# Mutations in a minibinder designed against RaiA

The starting design was a helical minibinder of 71 residues that rested its second and third helices on a largely helical face of the ribosome-associated translation inhibitor RaiA from Cellvibrionales.

Target sequence: MKLNLSGHHVEITDALREAAEQKFSGIKTRYPDLQDISLILTVERNEQSVEASTIYLGHTVAVNAGNGDMYTALASAASKLNAALGHRKGSCNAGRHRKPEPIPIELPEEEPVYTTAS

Starting binder sequence: SFKDEFLAALAKVETEAELLATVNKFDSLLWEMMDEAGDDGDDDEYNALFEFINDQQAKSMKRIRAKAAAQ

In silico complex, binder last:
């Protein structure tokens, strides 16, 4: 797994990169099939934020975390991403009950009544 | 308990470097607990513990920075 860091109004220092690598290392171990995690770090006057995104099971999973400091924003983004990945993993691992009854009300249905009368 | 030990360690923290080191230590312990529990683990419980760590980190950082700015 590779972390791709982008900064908006913030330099990606070695310390910041190492902190990000450390915070997301547990996700790497738990979800080894992830190829890339993209982090967008933004600094505004009163807020520092991180958007973390990846592709898991063919779907984009993205979270956003903001705080008064970038290290706490990184921590929050990592925990939110882990929770989001766990939710999707749990839905898949619930076996055949992932969104159970794939379409219990929405049956595939021929339209015999409204076959065009032409 | 995990929370009680974390709070006790945070009480000794006075600098940002100490805060980050303490948070990293307990974060690593939580990941190890999750890894050991495997599929038997309660993800909701672990997610709540991560939120607890993150909330305390944010509060402690505000305190440390406010104190440093006042000096």
């Amino acid at each position: 797994m590779k972390l791709n860091l982008s900064g908006h109004h913030v330099e990606i220092t070695d310390a910041l990169r190492e902190a990000a690598e450390q915070k997301f290392s547990g996700i790497k171990t738990r979800y080894p099939d992830l190829q890339d995690i993209s982090l967008i770090l933004t600094v505004e006057r009163n807020e520092q934020s991180v958007e973390a995104s990846t592709i898991y099971l063919g779907h984009t999973v993205a979270v956003n975390a903001g705080n008064g400091d970038m290290y706490t924003a990184l921590a929050s983004a990592a925990s939110k991403l882990n929770a989001a990945l766990g939710h999707r993993k749990g839905s898949c691992n619930a076996g055949r009950h992932r969104k159970p009854e794939p379409i219990p009300i929405e049956l595939p249905e021929e339209e015999p009544v409204y076959t065009t009368a032409s | 308990s995990f929370k009680d030990e974390f709070l006790a360690a945070l009480a000794k923290v006075e600098t940002e470097a100490e805060l980050l080191a303490t948070v990293n230590k307990f974060d690593s312990l939580l990941w190890e607990m999750m890894d050991e529990a495997g599929d038997d683990g309660d993800d909701d419980e672990y997610n709540a513990l991560f939120e607890f760590i993150n909330d305390q980190q944010a509060k402690s950082m505000k305190r440390i920075r406010a104190k440093a700015a006042a000096q």

On binder helix 2, Leu20 lay against target Tyr71, Asn24 against target Gln22, Trp31 against target Gly26, Ile27 and Asn82, and Met34 against target Arg30. On helix 3, Asp43 formed a salt bridge with that arginine, Phe50 met target Ser79, and Asn54 hydrogen-bonded to target Ser79 and the Ala75 backbone. Further along, binder Gln57 and Ala58 rested on target Thr72, and binder Met61 and Arg65 on target Asp69.

All structures and changes in binding were computational predictions, unconfirmed by measurement. Each design carried mutations in the binder and was compared with its parent sequence, the best design up to that point.

## 1. Asn54Asp

Changing asparagine 54 to aspartate gave a design far inferior by the score. No reliable binding mode was predicted. Aspartate has nearly the shape of asparagine but cannot donate a hydrogen bond, so it probably left a negative charge facing the backbone carbonyl of target Ala75.

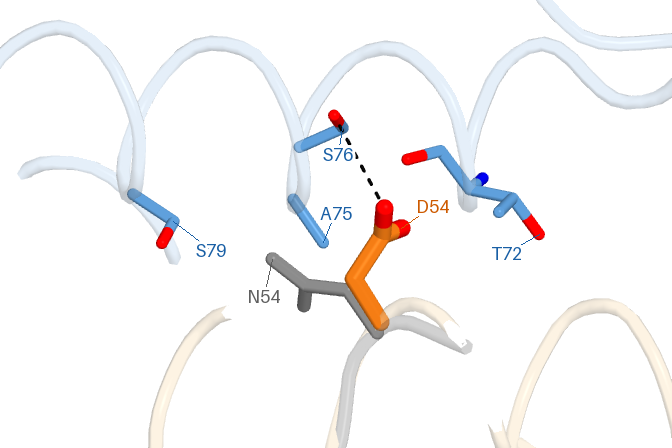
Asn54Asp, with the old side chain in gray, the new one in orange, and target Thr72, Ala75, Ser76 and Ser79 in blue. Here and below, any dashes link polar atoms that lie close in one sampled model; only those that persist from model to model count as bonds in the text.

## 2. Leu20Phe, Phe50Asn

The design combining leucine 20 to phenylalanine with phenylalanine 50 to asparagine was markedly inferior by the score. Its position on the target was uncertain. Crowding at target Tyr71 or loss of the ring over target Ser79 could have been responsible.

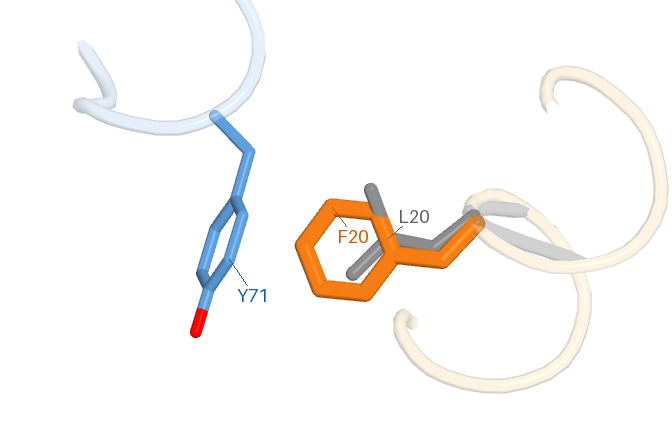
Leu20Phe beside target Tyr71, overlaid on the parent pose.

## 3. Ala8Arg, Asp43Glu, Ala58Gly

Together, alanine 8 to arginine, aspartate 43 to glutamate and alanine 58 to glycine were superior by the score. Position 8, on helix 1, made no consistent target contact. The longer Glu43 lay against target Gly86 instead of pairing with target Arg30, while Gly58, lacking a methyl group, only grazed target Asn67, Asp69 and Thr72. These contacts did not explain the gain. All three mutations were carried forward.

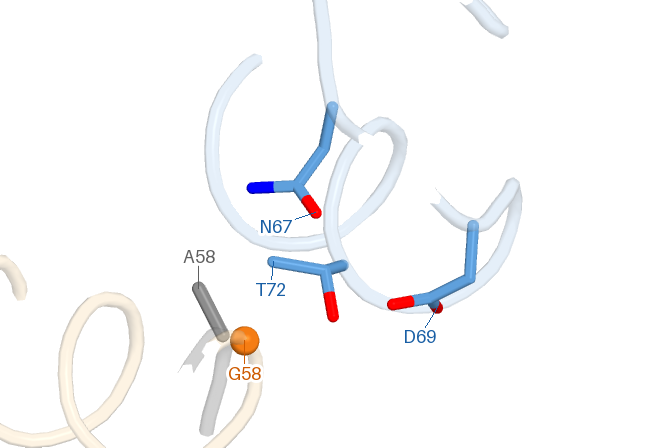
Ala58Gly with target Asn67, Asp69 and Thr72.

## 4. Trp31His, Gly41Gln, Gln57Ile

Tryptophan 31 to histidine, glycine 41 to glutamine and glutamine 57 to isoleucine produced a greatly inferior score. No dependable complex emerged. Histidine probably covered less of target Gly26, Ile27 and Asn82, and isoleucine offered no polar group to target Thr72. Loop position 41 had lacked a steady contact, but its mutation may also have contributed.

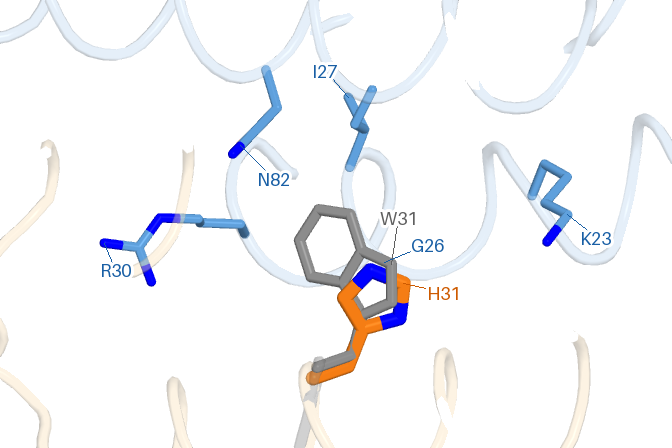
Trp31His on the parent pose, with target Lys23, Gly26, Ile27, Arg30 and Asn82.

## 5. Leu7Val, Leu30Val

With leucine 7 to valine and leucine 30 to valine, the design was superior by the score. Neither position, on helices 1 and 2 respectively, engaged the target before or after, but binder Met61 gained packing against target Tyr71. The smaller side chains may have let the helices settle differently. Both entered the parent sequence.

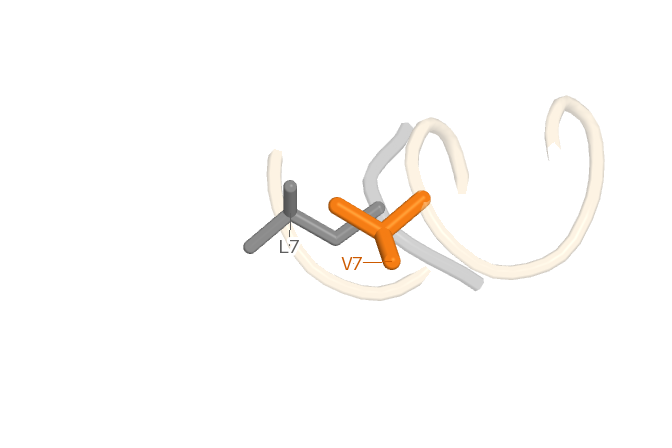
Leu7Val, with no target residue near enough to draw.

## 6. Leu19Val, Glu32Ala

Mutating leucine 19 to valine and glutamate 32 to alanine left the design far inferior by the score. Neither helix 2 position held a target contact in either form. Elsewhere, binder Gln57 gained a hydrogen bond to target Lys23, while binder Phe50 lost its packing against target Ser79, suggesting an indirect disturbance of the interface.

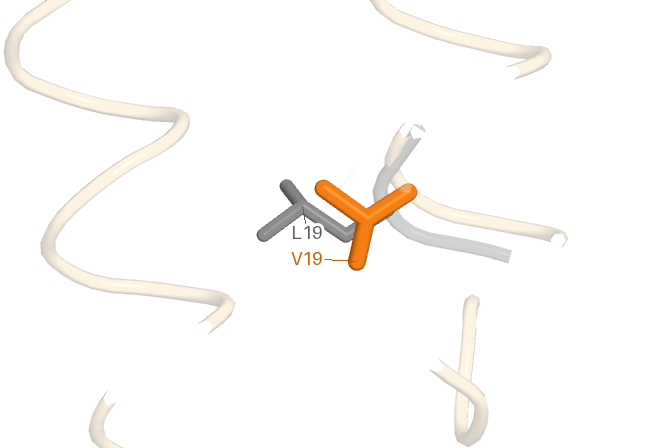
Leu19Val, with no target residue close by.

## 7. Gln57Asn, Lys62Glu, Arg65Glu

Glutamine 57 to asparagine, lysine 62 to glutamate and arginine 65 to glutamate were jointly much inferior by the score. The binder could not be placed reliably. Its Gln57 had skimmed the target around Thr72, Arg65 had brushed the target around Asp69, and Lys62 had no steady partner. The two charge reversals may have repelled that aspartate, and the shorter amide may also have mattered.

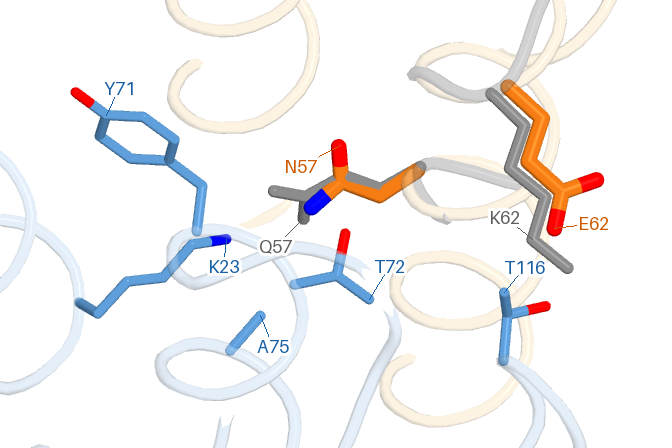
Gln57Asn and Lys62Glu on the parent pose, with target Lys23, Tyr71, Thr72, Ala75 and Thr116.

## 8. Asp27Pro, Phe50Pro, Asn54His

A design carrying aspartate 27 to proline, phenylalanine 50 to proline and asparagine 54 to histidine was far inferior by the score. Its binding mode was unresolved. Binder Asp27 had only grazed target Lys23, but proline lacks a backbone amide hydrogen and probably distorted both interface helices. The side chains that had met target Ala75 and Ser79 were also replaced.

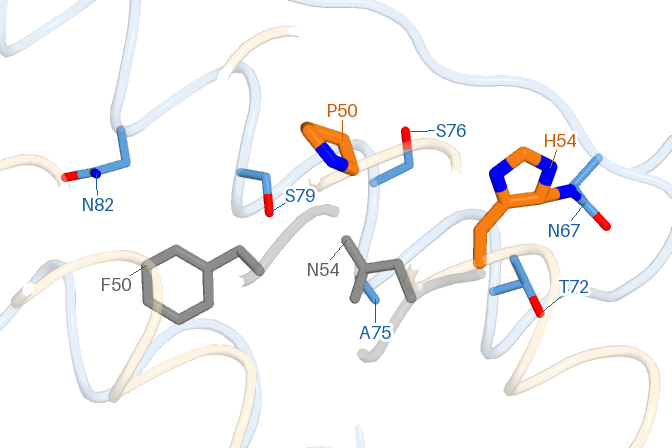
Asn54His and Phe50Pro with target Asn67, Thr72, Ala75, Ser76, Ser79 and Asn82.

## 9. Glu43Asp, Met61Ile, Lys62Gly

Reverting glutamate 43 to aspartate, alongside methionine 61 to isoleucine and lysine 62 to glycine, gave a substantially inferior score. No trustworthy pose was found. Binder Glu43 had lightly touched target Gly86, whereas Met61 had lain against target Asp69 and Tyr71. Branched isoleucine may have fitted there less well than flexible methionine, and glycine may have loosened helix 3.

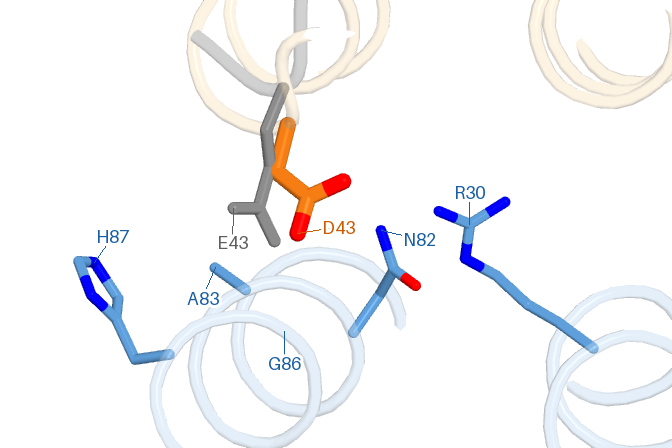
Glu43Asp on the parent pose, with target Arg30, Asn82, Ala83, Gly86 and His87.

## 10. Val23Ser

The single mutation valine 23 to serine was superior by the score. This helix 2 position touched target Lys23 only lightly in both forms. However, hydrogen bonds appeared between binder Asn24 and that lysine, and between binder Gln57 and target Thr72. A smaller, polar side chain plausibly allowed these groups to align. The serine was retained.

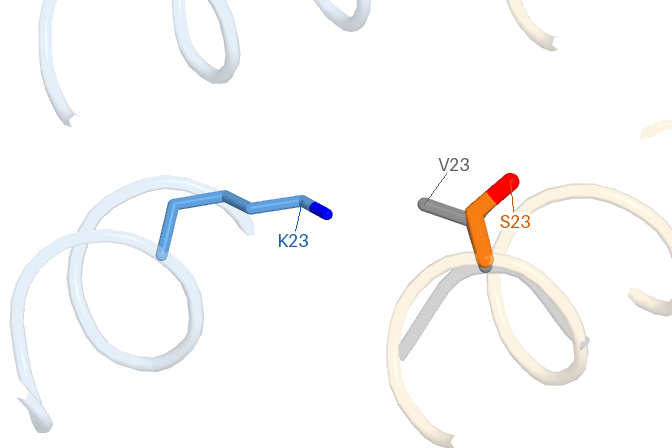
Val23Ser near target Lys23, with the parent binder overlaid on the new pose.

## 11. Asn54Tyr

Asparagine 54 to tyrosine proved far inferior by the score. Tyrosine kept a hydrogen bond to the target Ala75 backbone and lay across target Thr72, Ala75 and Ser76, but lost the bond to target Ser79. The binder moved, and its Met61 no longer packed against target Tyr71. The ring was apparently too large for the original fit.

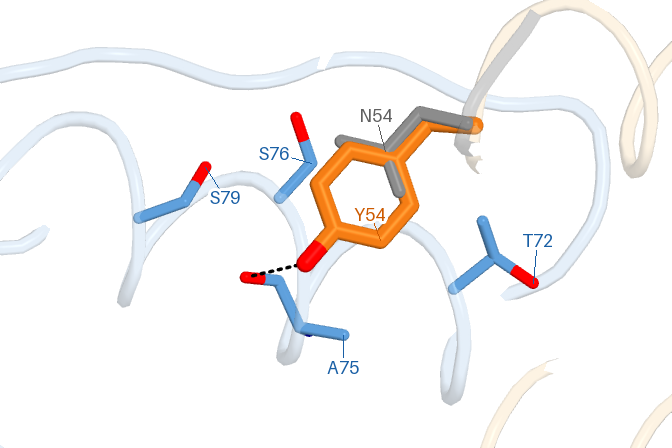
Asn54Tyr with target Thr72, Ala75, Ser76 and Ser79, the parent binder overlaid on the new pose.

## 12. Asp40Phe, Phe50Trp

Aspartate 40 to phenylalanine with phenylalanine 50 to tryptophan was roughly equivalent by the score. Loop position 40 remained without a steady contact. The pose changed, and Trp50 only brushed target Ser79 and Asn82, suggesting that another aromatic residue was tolerable here. Neither mutation was kept.

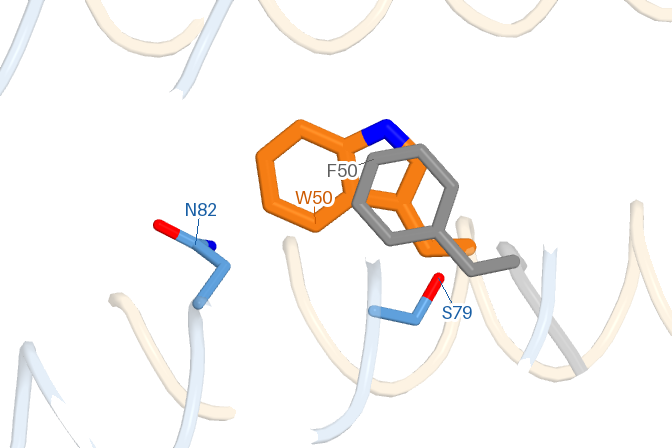
Phe50Trp with target Ser79 and Asn82.

## 13. Gln57Asn

On its own, glutamine 57 to asparagine was markedly inferior by the score. The hydrogen bond to target Thr72 survived, but the binder shifted. Its Trp31 exchanged contact with target Arg30 for target Ala78, and its Asn54 lost both packing and hydrogen bonding with target Ala75. Reaching the threonine with a shorter side chain probably pulled the interface out of register.

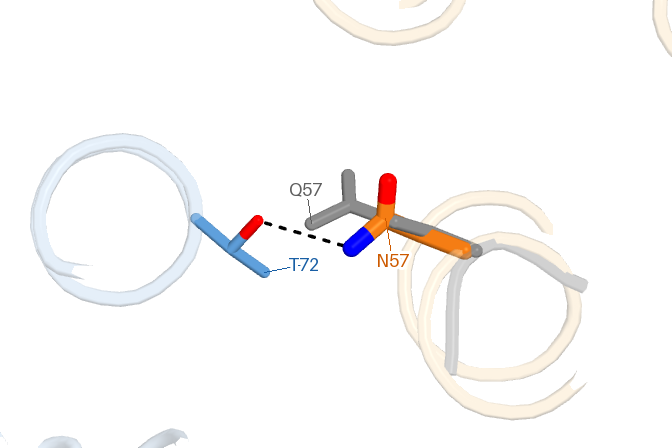
Gln57Asn beside target Thr72, with the parent binder overlaid on the new pose.

## 14. Asn54Gln, Arg65His

Pairing asparagine 54 to glutamine with arginine 65 to histidine made the design far inferior by the score. Gln54 preserved the hydrogen bonds to target Ala75 and Ser79 and added contact with target Ser76. The pose moved, binder Gln57 gained packing against target Thr72, and position 65 lost its light contact with target Gly68, Asp69 and Tyr71. The longer amide may have displaced helix 3, although the two mutations were not separated.

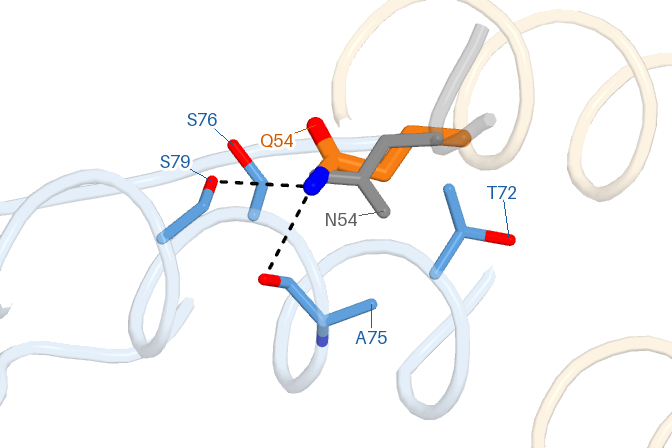
Asn54Gln with target Thr72, Ala75, Ser76 and Ser79.

## 15. Trp31Glu, Asn54Phe

Tryptophan 31 to glutamate and asparagine 54 to phenylalanine yielded a greatly inferior score. The predicted complex was unreliable. Glutamate presumably could not replace the indole over target Gly26, Ile27, Arg30 and Asn82, despite the nearby positive charge, and phenylalanine had no group to hydrogen-bond with target Ala75 or Ser79.

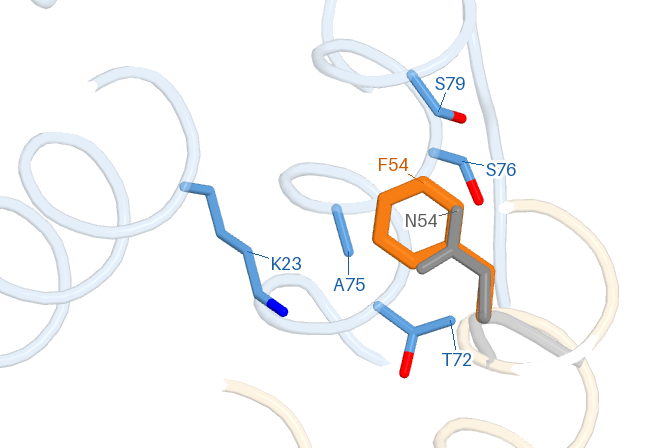
Asn54Phe on the parent pose, with target Lys23, Thr72, Ala75, Ser76 and Ser79.

## 16. Ser1Val, Phe50Thr

With serine 1 to valine and phenylalanine 50 to threonine, the design was much inferior by the score. It had no well-defined placement. Because the binder's first residue had made no steady contact, loss of aromatic packing against target Ser79 was the likelier cause.

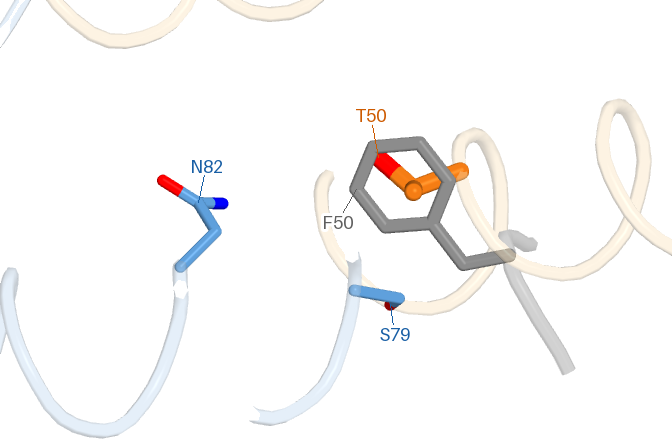
Phe50Thr with target Ser79 and Asn82.

## 17. Trp31Thr

Changing only tryptophan 31 to threonine was far inferior by the score. No reliable pose remained. Threonine was probably too small to span target Gly26, Ile27, Arg30 and Asn82, a reading consistent with the designs that put histidine or glutamate here.

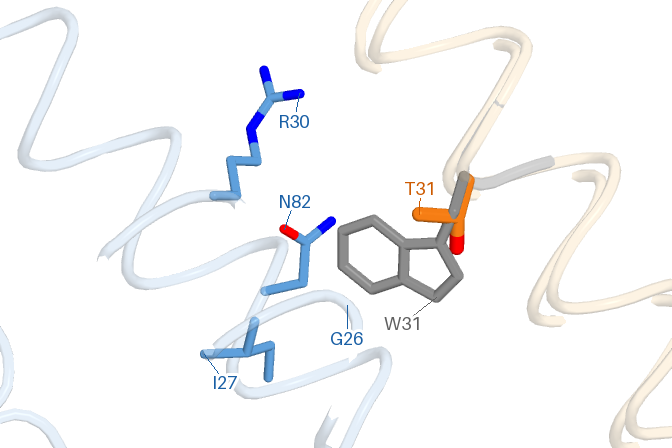
Trp31Thr on the parent pose, with target Gly26, Ile27, Arg30 and Asn82.

## 18. Glu45Lys

Glutamate 45 to lysine left the score essentially unchanged. Neither side chain at this helix 3 position engaged the target consistently, which may explain why the charge reversal mattered little. The parent sequence was retained.

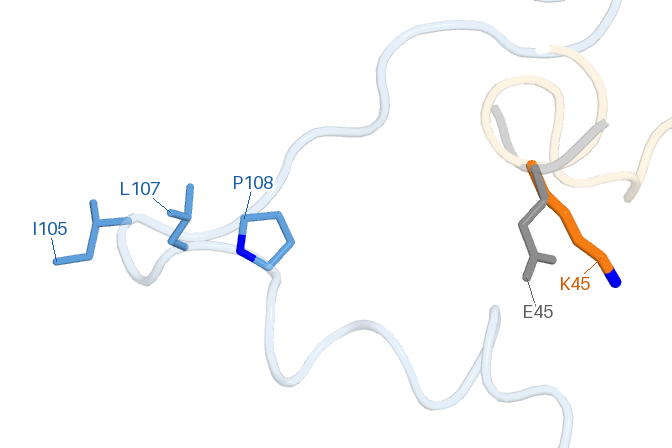
Glu45Lys with target Ile105, Leu107 and Pro108.

## The resulting binder and what the target favors

Design 10 was the best overall and was far superior to the start by the score, with a confidently predicted interface. It carried Leu7Val, Ala8Arg, Val23Ser, Leu30Val, Asp43Glu and Ala58Gly.

Final binder sequence: SFKDEFVRALAKVETEAELLATSNKFDSLVWEMMDEAGDDGDEDEYNALFEFINDQQGKSMKRIRAKAAAQ

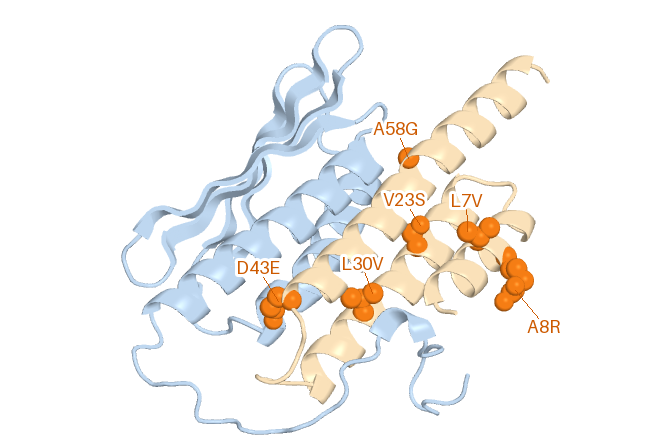
The final complex, with the target in pale blue, the binder in pale orange and side chains differing from the start as orange spheres.

The predictions most clearly favored three binder side chains: a broad tryptophan ring at 31 over target Gly26, Ile27, Arg30 and Asn82; a short asparagine amide at 54, bonded to target Ser79 and the Ala75 backbone; and a longer glutamine amide at 57, reaching target Thr72. An aromatic residue at binder position 50 also appeared preferred, although it was never varied alone.

Around these, the final model placed binder Leu20 and Met61 against target Tyr71, binder Asn24 against target Gln22 and Lys23, and binder Asn47 against target Ala83. Target Arg30 met binder Met34 and, in this model, formed a salt bridge with binder Glu43.

Predicted gains came from designs that preserved the central contacts and included smaller residues beside or away from them, though not every such trimming helped. The predictions argued against shrinking binder Trp31, charging or enlarging Asn54, and shortening Gln57. Less directly, they disfavored prolines in the interface helices and added negative charge near target Asp69.